The target is a DUF6883 domain-containing protein from Brevundimonas, or possibly one domain of that protein.

Target sequence: MKLPGGDQAIIPPGKLELYCLNPVHGRGGDKARVFASALGVTLANAAVLRSALQRGATGENARLLGSDQFGDHYRIDFVLNHAGRSRMVRSGWTIRQPDGPPYLTTAFVLPFDHG

Its binding site combines a strand surface, including Leu65, His73, Arg75, Arg90, Thr105, Thr106 and Phe108, with helical residues Lys15, Tyr19, Arg27 and Lys31 and a loop carrying Asp68 and Phe70.

Our starting design is a 94-residue minibinder: GLTVKEKALKVARKFLAQVDPDERDDLEDLHFMLYSIEPEELGSLKVKVAKDKDGNDVYRFTLVFAKDGSEETYDVPKDAVNLPEDVIKEMTIN

Predicted complex (target, then binder):
Amino acid sequence: MKLPGGDQAIIPPGKLELYCLNPVHGRGGDKARVFASALGVTLANAAVLRSALQRGATGENARLLGSDQFGDHYRIDFVLNHAGRSRMVRSGWTIRQPDGPPYLTTAFVLPFDHG
Amino acid sequence: GLTVKEKALKVARKFLAQVDPDERDDLEDLHFMLYSIEPEELGSLKVKVAKDKDGNDVYRFTLVFAKDGSEETYDVPKDAVNLPEDVIKEMTIN
Repeated sequence: MKLPGGDQAIIPPGKLELYCLNPVHGRGGDKARVFASALGVTLANAAVLRSALQRGATGENARLLGSDQFGDHYRIDFVLNHAGRSRMVRSGWTIRQPDGPPYLTTAFVLPFDHG
Repeated sequence: GLTVKEKALKVARKFLAQVDPDERDDLEDLHFMLYSIEPEELGSLKVKVAKDKDGNDVYRFTLVFAKDGSEETYDVPKDAVNLPEDVIKEMTIN
């Protein structure tokens, strides 16, 4: 399905640079290490991931996971090709209020690819 | 019915859905992880009371992926949610 409002999707400031691609973040550092080793994606070329996430958000591969008091939660899995390598990336998006834009919650290289 | 893993994930999602993710990237990440992971992708899920690096009490969630054994660890402030021991047992996947 399409992500509702995906053409207006927001990647919160610092989400990539301070968390997902931050090698010294206590939790996010594990994600950053895998992005670097698996795909050659780092802080130095964060635009690669930012562009891929924005493109994924406008695609048709969204899956509604469920809803709670914090909003509607979606998963978008997409293939990222970079530096001659190809891995599945799982991205999370939340629509916090009706008619609001989706916000990126996290993104990481899937530890396995089954399909 | 639901499998053992499906039941445990449902308990974890329901309980953590009530935790305010209040601008912490790692809490948002844990919320998403519990919603997005398929039962067949998950090897184990464990929760214990621990102390973080600053000495604060936390519930420490440890998820292990089934295929490669990689581990993800998340700390939830103990004062942000109350996880009774029976709830911890229900969400545990060995």

Every structure and binding effect here is predicted by computation, and none is measured. Each design is made from, and compared with, the best one so far, which we call the template. Mutations are always in the binder.

Is the design with glutamate 38 to aspartate going to bind the target worse? No, it is predicted to bind about equally. This loop residue forms salt bridges with the target's Arg63 and Arg75 at either length, so the shorter acid apparently reaches well enough. The template stays.

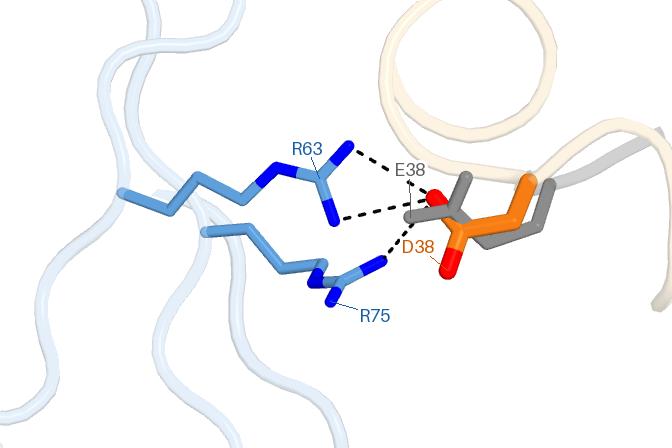
Glutamate 38 to aspartate beside Arg63 and Arg75, with the old side chain gray, the new one orange and target residues blue. The close-ups each come from a single predicted structure, whose polar contacts are dashed; the discussion ignores those that don't recur across predictions.

Would phenylalanine 65 to leucine bind better or worse than the template? Far worse, by prediction. From the binder's second strand, the ring rests against the target's Pro111 and Phe112, while leucine makes no lasting contact. Binder Met33 also loses target Phe108, suggesting that the ring helps seat the neighboring surface.

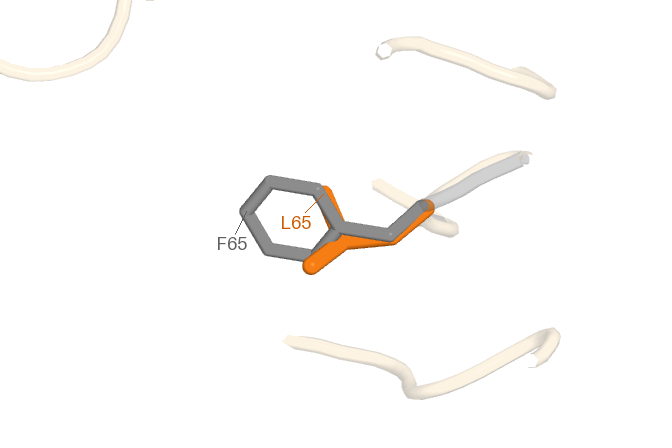
Phenylalanine 65 to leucine, with the old binder laid onto the new pose and no target residue near enough to draw.

True or false: aspartate 20 to serine with lysine 67 to glycine makes a weaker binder. False; predicted binding barely shifts, and the template stands. Ser20 only grazes target Phe70, where the aspartate packed, and Gly67 gives up the lysine's contact with target Phe112. These loop contacts appear dispensable.

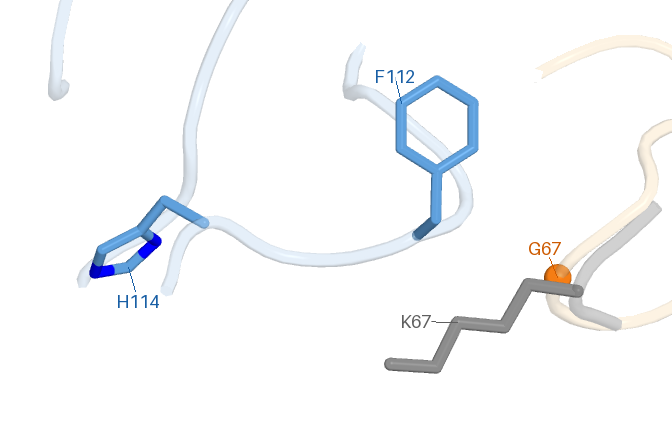
Lysine 67 to glycine near the target's Phe112 and His114.

Would serine 36 to threonine with tyrosine 74 to phenylalanine be a stronger or a weaker candidate? Much weaker, the prediction says. On the binder's second helix, Thr36 keeps a backbone hydrogen bond to target Arg75, loses the one to Arg90 and adds packing on Leu65. Strand residue 74 still lies against target Arg27. Elsewhere, binder Asp25 loses its salt bridge to target Lys15. The added methyl may crowd the helix, though the missing hydroxyl could also matter.

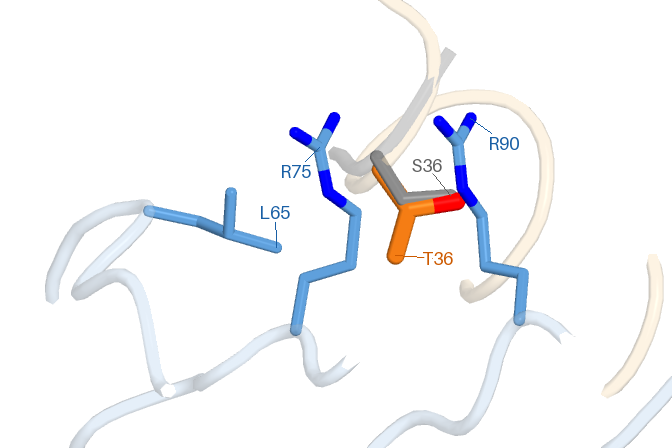
Serine 36 to threonine among the target's Leu65, Arg75 and Arg90.

What does aspartate 29 to tyrosine with lysine 67 to methionine do to binding? It weakens predicted binding greatly. Asp29, on the second helix, hydrogen-bonds to the target's Tyr19 and Thr106 and pairs with Lys31. Tyrosine packs broadly there but makes none of those polar bonds. Since Met67 keeps its contact with target Phe112, the lost acid is the likelier cause.

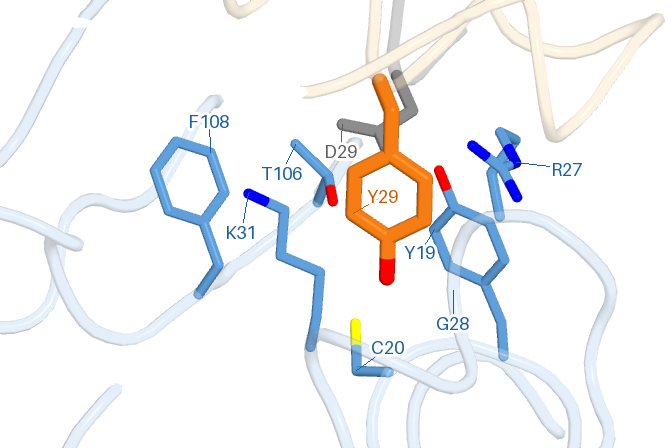
Aspartate 29 to tyrosine, with target residues including Tyr19, Lys31 and Thr106.

Is valine 19 to glycine with glutamate 28 to glutamine going to bind worse? Yes, far worse in the model. Loop residue 19 hardly meets target Phe70 in either form. On the second helix, Glu28 bridges the target's Lys15 and Arg96, whereas glutamine keeps only a hydrogen bond to Lys15 and the packing on Thr105. Losing the charge plausibly hurts, although glycine may also loosen the loop.

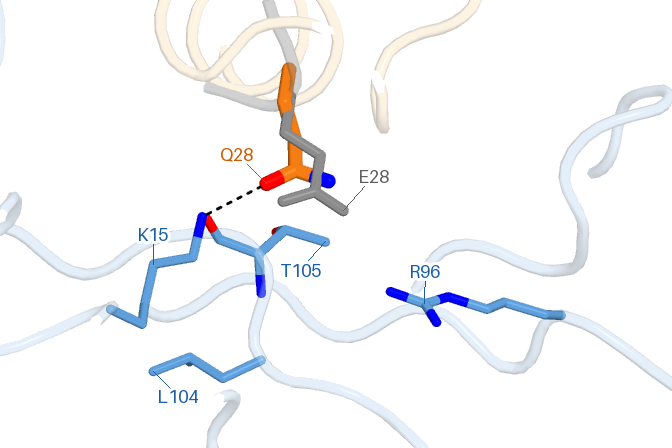
Glutamate 28 to glutamine near the target's Lys15, Arg96 and Thr105.

Would lysine 67 to alanine with glutamate 72 to histidine bind better or worse than the template? Better, by prediction, so both mutations enter the template. Ala67 still touches target Phe112. On the third strand, residue 72 trades a salt bridge with target Arg27 for a hydrogen bond to Lys31, and binder Phe65 gains contact with target Phe108. This edge may settle more comfortably, but we cannot credit either mutation alone.

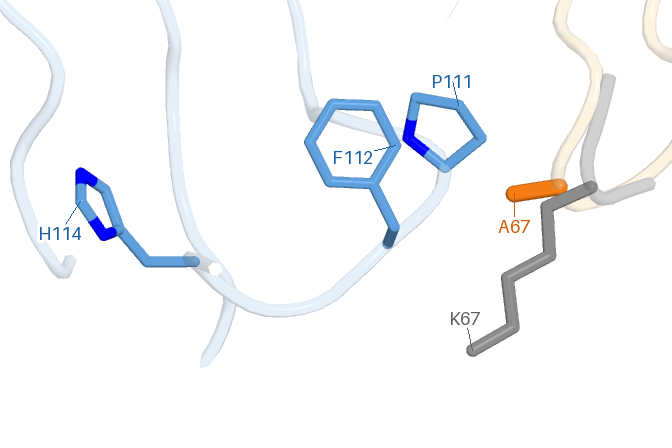
Lysine 67 to alanine beside the target's Pro111, Phe112 and His114.

True or false: glutamate 23 to aspartate weakens binding. False; the computed binding is about the same. Neither acid holds a contact with the target from this loop, and the charge is conserved. We keep the template.

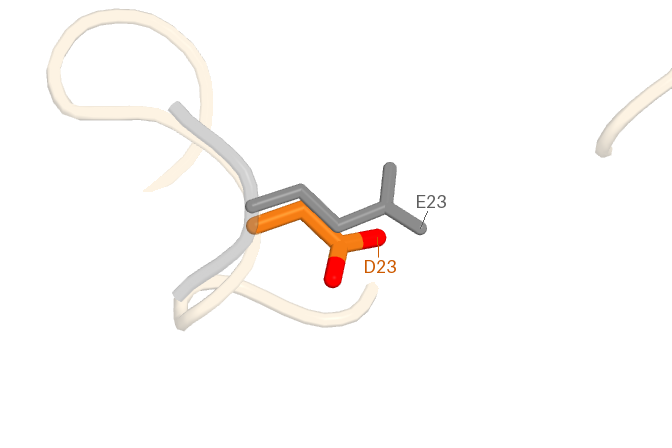
Glutamate 23 to aspartate, with no target residue within drawing range.

Would tyrosine 35 to glutamine with serine 36 to alanine be a stronger or a weaker candidate? Stronger, it seems from the prediction, and this becomes the template. Gln35, on the second helix, keeps the packing on target Leu65 and His73 but gives up Gly66 and the hydrogen bond to Asp68. Ala36 retains its packing and backbone bond with target Arg75, though not the bond to Arg90. Smaller side chains may let the helix sit better against the strands; their separate effects are unknown.

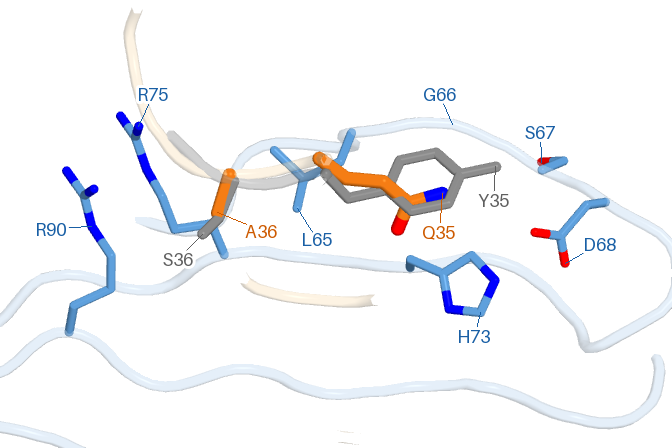
Tyrosine 35 to glutamine and serine 36 to alanine, with target residues including Leu65, Asp68, His73 and Arg75.

What does aspartate 26 to tyrosine with arginine 60 to tryptophan do to binding? Nothing notable; predicted binding holds steady, and the template is unchanged. Tyr26, on the second helix, packs against the target's Tyr19 and Arg27 as aspartate did. Trp60, on the second strand, removes a positive charge near target Arg27 but finds no lasting contact. Each could be neutral, or their effects could cancel.

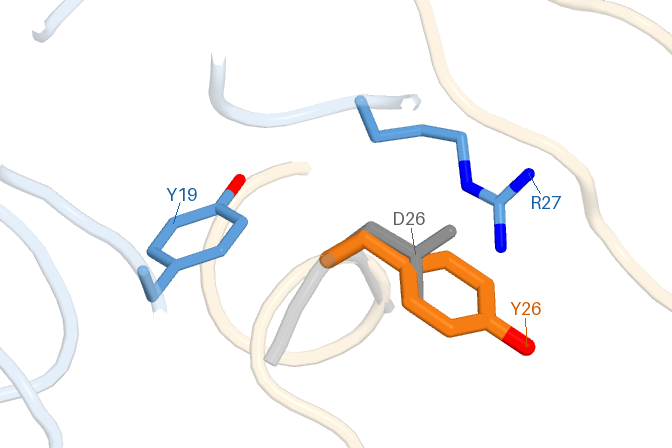
Aspartate 26 to tyrosine beside the target's Tyr19 and Arg27.

Is aspartate 26 to methionine going to bind worse? Yes, it is predicted to. Methionine also lies against the target's Tyr19 and Arg27, while target Phe70 exchanges binder Asp20 and Pro21 for Arg13 and Leu16. These contacts do not clearly explain the decline, and lost charge is an uncertain explanation, since the tyrosine design lacked the acid too.

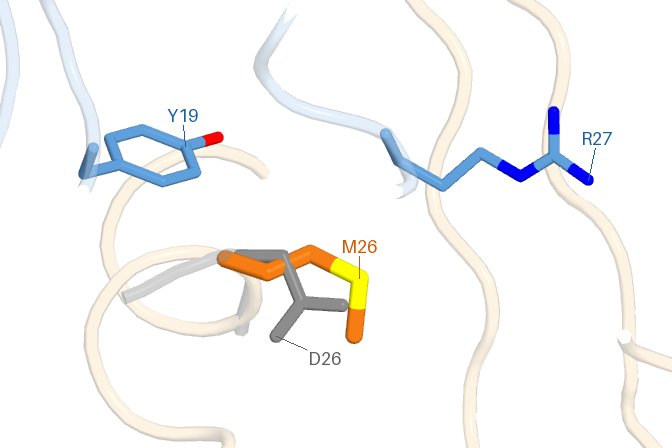
Aspartate 26 to methionine beside the target's Tyr19 and Arg27.

Would alanine 36 to lysine with glutamate 38 to aspartate bind better or worse than the template? Far worse in the prediction, with no reliable placement on the target. Asp38 was tolerated alone in the starting design, so suspicion falls on Lys36. It puts a long, positive side chain where alanine sat against the target's positive Arg75.

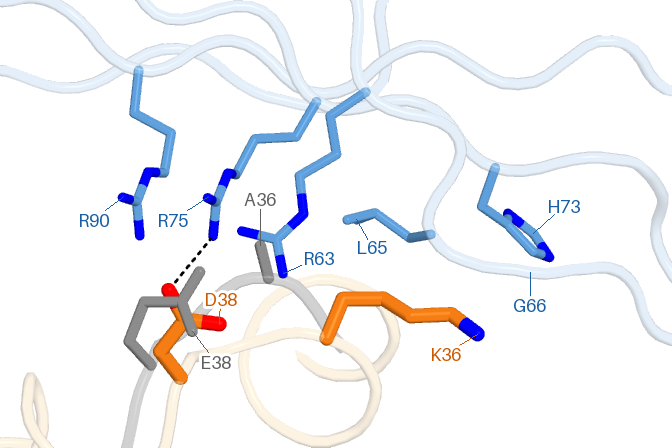
Alanine 36 to lysine and glutamate 38 to aspartate, with target residues including Arg63, Arg75 and Arg90.

True or false: phenylalanine 32 to leucine with tyrosine 74 to leucine makes a weaker binder. True, predicted binding falls sharply. From the second helix, Phe32 spreads over the target's Leu65, Arg75, Arg90, Ser91, Gly92 and Thr106; leucine packs only on Thr105. Leu74 lies against target Arg27, which the tyrosine merely brushed in this template. The lost ring at 32 probably matters most, since the target's glycine leaves room for a broad, flat group.

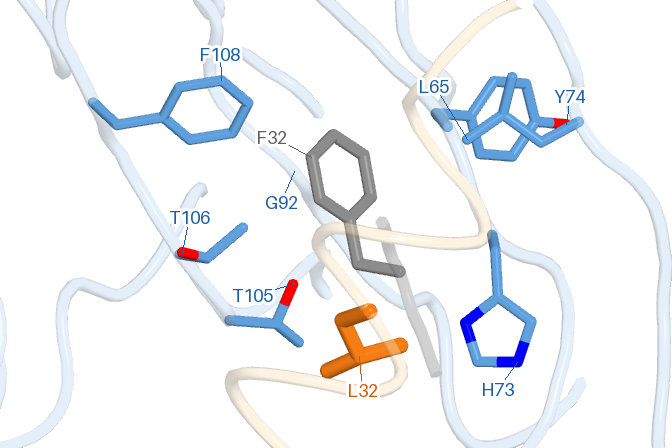
Phenylalanine 32 to leucine, with target residues including Leu65, Gly92, Thr105 and Thr106.

Would aspartate 26 to glutamate with glutamate 28 to lysine be a stronger or a weaker candidate? Weaker, as modelled. Glu26 gains a salt bridge to target Arg27 while leaving Tyr19. Lys28, however, places a positive charge beside the target's Lys15 and Arg96, where glutamate paired with both. That repulsion likely outweighs the new bridge.

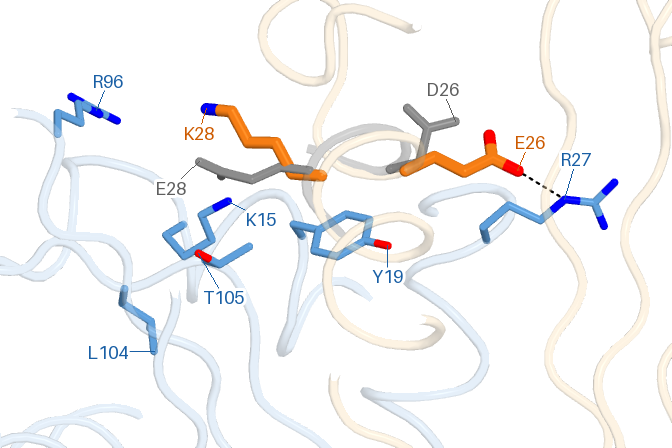
Aspartate 26 to glutamate and glutamate 28 to lysine, with target residues including Lys15, Arg27 and Arg96.

What does glutamate 41 to lysine do to binding? It strengthens predicted binding and is carried into the template. This loop residue loses its salt bridge to target Arg90, and lysine makes no stable contact in return. Elsewhere, Arg13 on the binder's first helix gains a salt bridge to target Asp68 and packs on Phe70, which binder Asp20 and Pro21 leave. The benefit may come from a shifted pose, since the local contacts do not explain it.

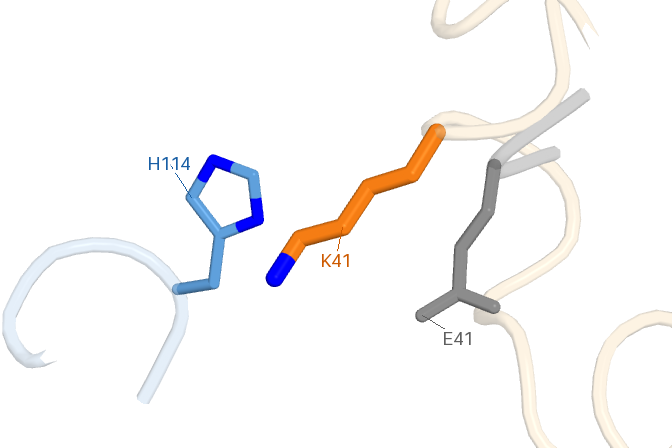
Glutamate 41 to lysine near the target's His114, with the old binder laid onto the new pose.

Is histidine 31 to leucine with histidine 72 to glutamate going to bind worse? No, about equally by prediction, so the template remains. On the second helix, His31 hydrogen-bonds to target Asp68 and packs on His73, both of which leucine only skims. Glu72 restores the salt bridge to target Arg27, perhaps offsetting that loss.

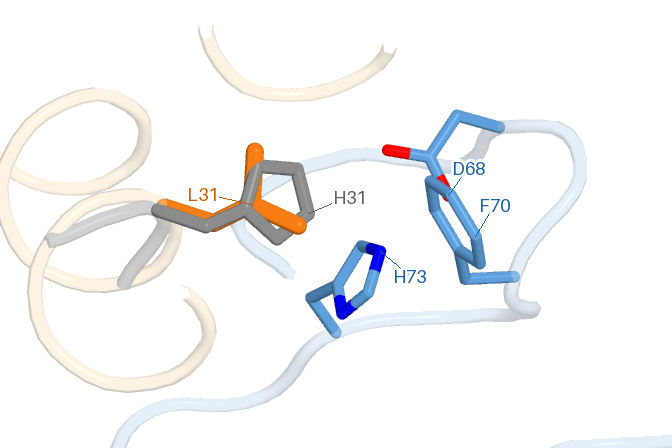
Histidine 31 to leucine near the target's Asp68, Phe70 and His73.

Would phenylalanine 32 to arginine with alanine 36 to tyrosine bind better or worse than the template? Far worse, the model says, and it yields no trustworthy complex. Arg32 would replace the ring with a positive group near the target's Arg75 and Arg90. Tyr36 adds bulk where alanine just brushed target Leu65. Either could disrupt the fit.

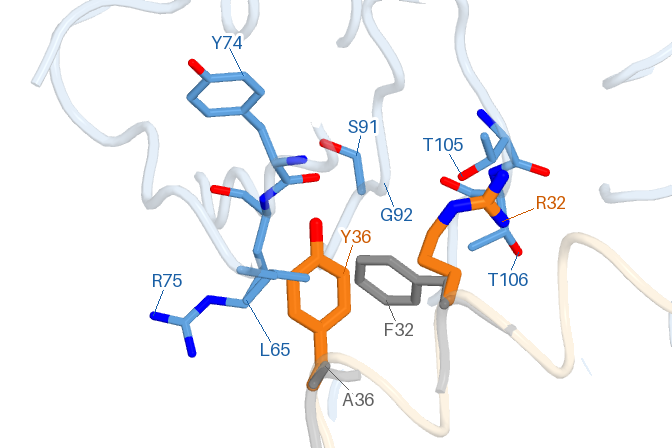
Phenylalanine 32 to arginine and alanine 36 to tyrosine, laid onto the earlier pose, with target residues including Leu65, Arg75 and Gly92.

True or false: alanine 36 to valine weakens binding. True, and the predicted loss is large. Valine packs on the target's Leu65, Arg75 and Arg90, more than alanine does, yet binder Arg13 loses its hold on target Asp68 and Phe70. This lone mutation suggests that position 36 must stay small, consistent with the designs carrying threonine, lysine and tyrosine. A branched side chain also suits a helix less well than alanine.

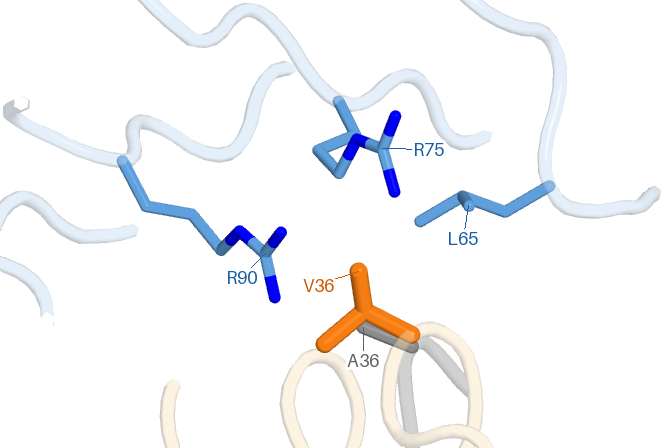
Alanine 36 to valine among the target's Leu65, Arg75 and Arg90.

Would glutamate 28 to glycine with histidine 31 to aspartate be a stronger or a weaker candidate? Much weaker by prediction, with no dependable binding pose. Glycine removes the side chain that paired with target Lys15 and packed on Thr105, and may destabilize the helix. Asp31 would set an acid near target Asp68, where histidine made a hydrogen bond. Both could contribute.

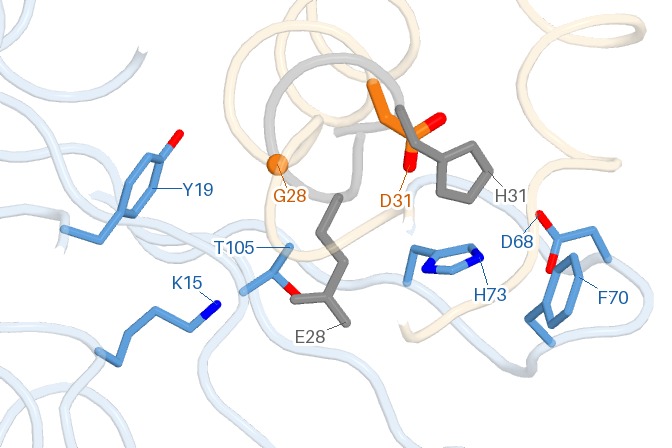
Glutamate 28 to glycine and histidine 31 to aspartate, with target residues including Lys15, Asp68 and Thr105.

The best design overall therefore carries Gln35, Ala36, Lys41, Ala67 and His72. It is predicted to bind far better than the starting design, with a confidently modelled interface.

Final sequence: GLTVKEKALKVARKFLAQVDPDERDDLEDLHFMLQAIEPEKLGSLKVKVAKDKDGNDVYRFTLVFAADGSEHTYDVPKDAVNLPEDVIKEMTIN

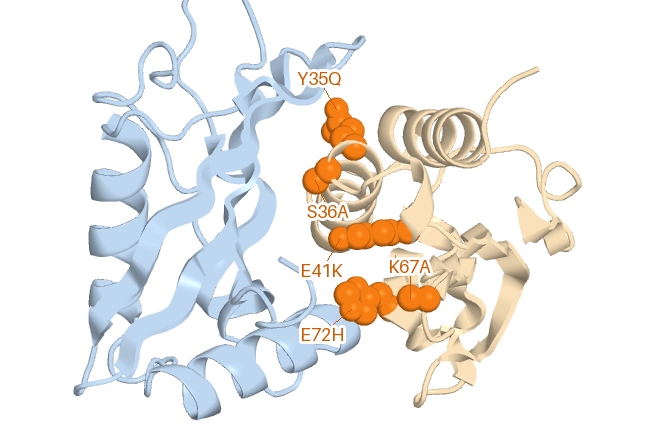
The final complex, with the target pale blue, the binder pale orange and the side chains that differ from the start as orange spheres.

So what does this target want? The predictions favor an interface carried by the binder's second helix, with Phe32 spread over the strand surface around target Gly92 and Met33 against target Phe108. They favor acids facing the target's basic residues: Asp25 and Glu28 toward Lys15, and Asp29 toward Lys31, with hydrogen bonds to Tyr19 and Thr106. Much of that evidence comes from paired mutations, and Asp25 and Met33 were never varied.

Nearby, they favor a small residue at binder position 36, with alanine alongside Gln35 in the best design, and phenylalanine over leucine at 65. Lysine is preferred to glutamate at 41, accompanied by binder Arg13 meeting target Asp68 and Phe70. Positions 23 and 38 tolerate either acid. The changes to avoid, by these predictions, are bulk or branching at 36, loss of the ring at 32 or 65, loss of the acid at 28 or 29, methionine at 26, and a positive charge facing the target's Lys15 or Arg75.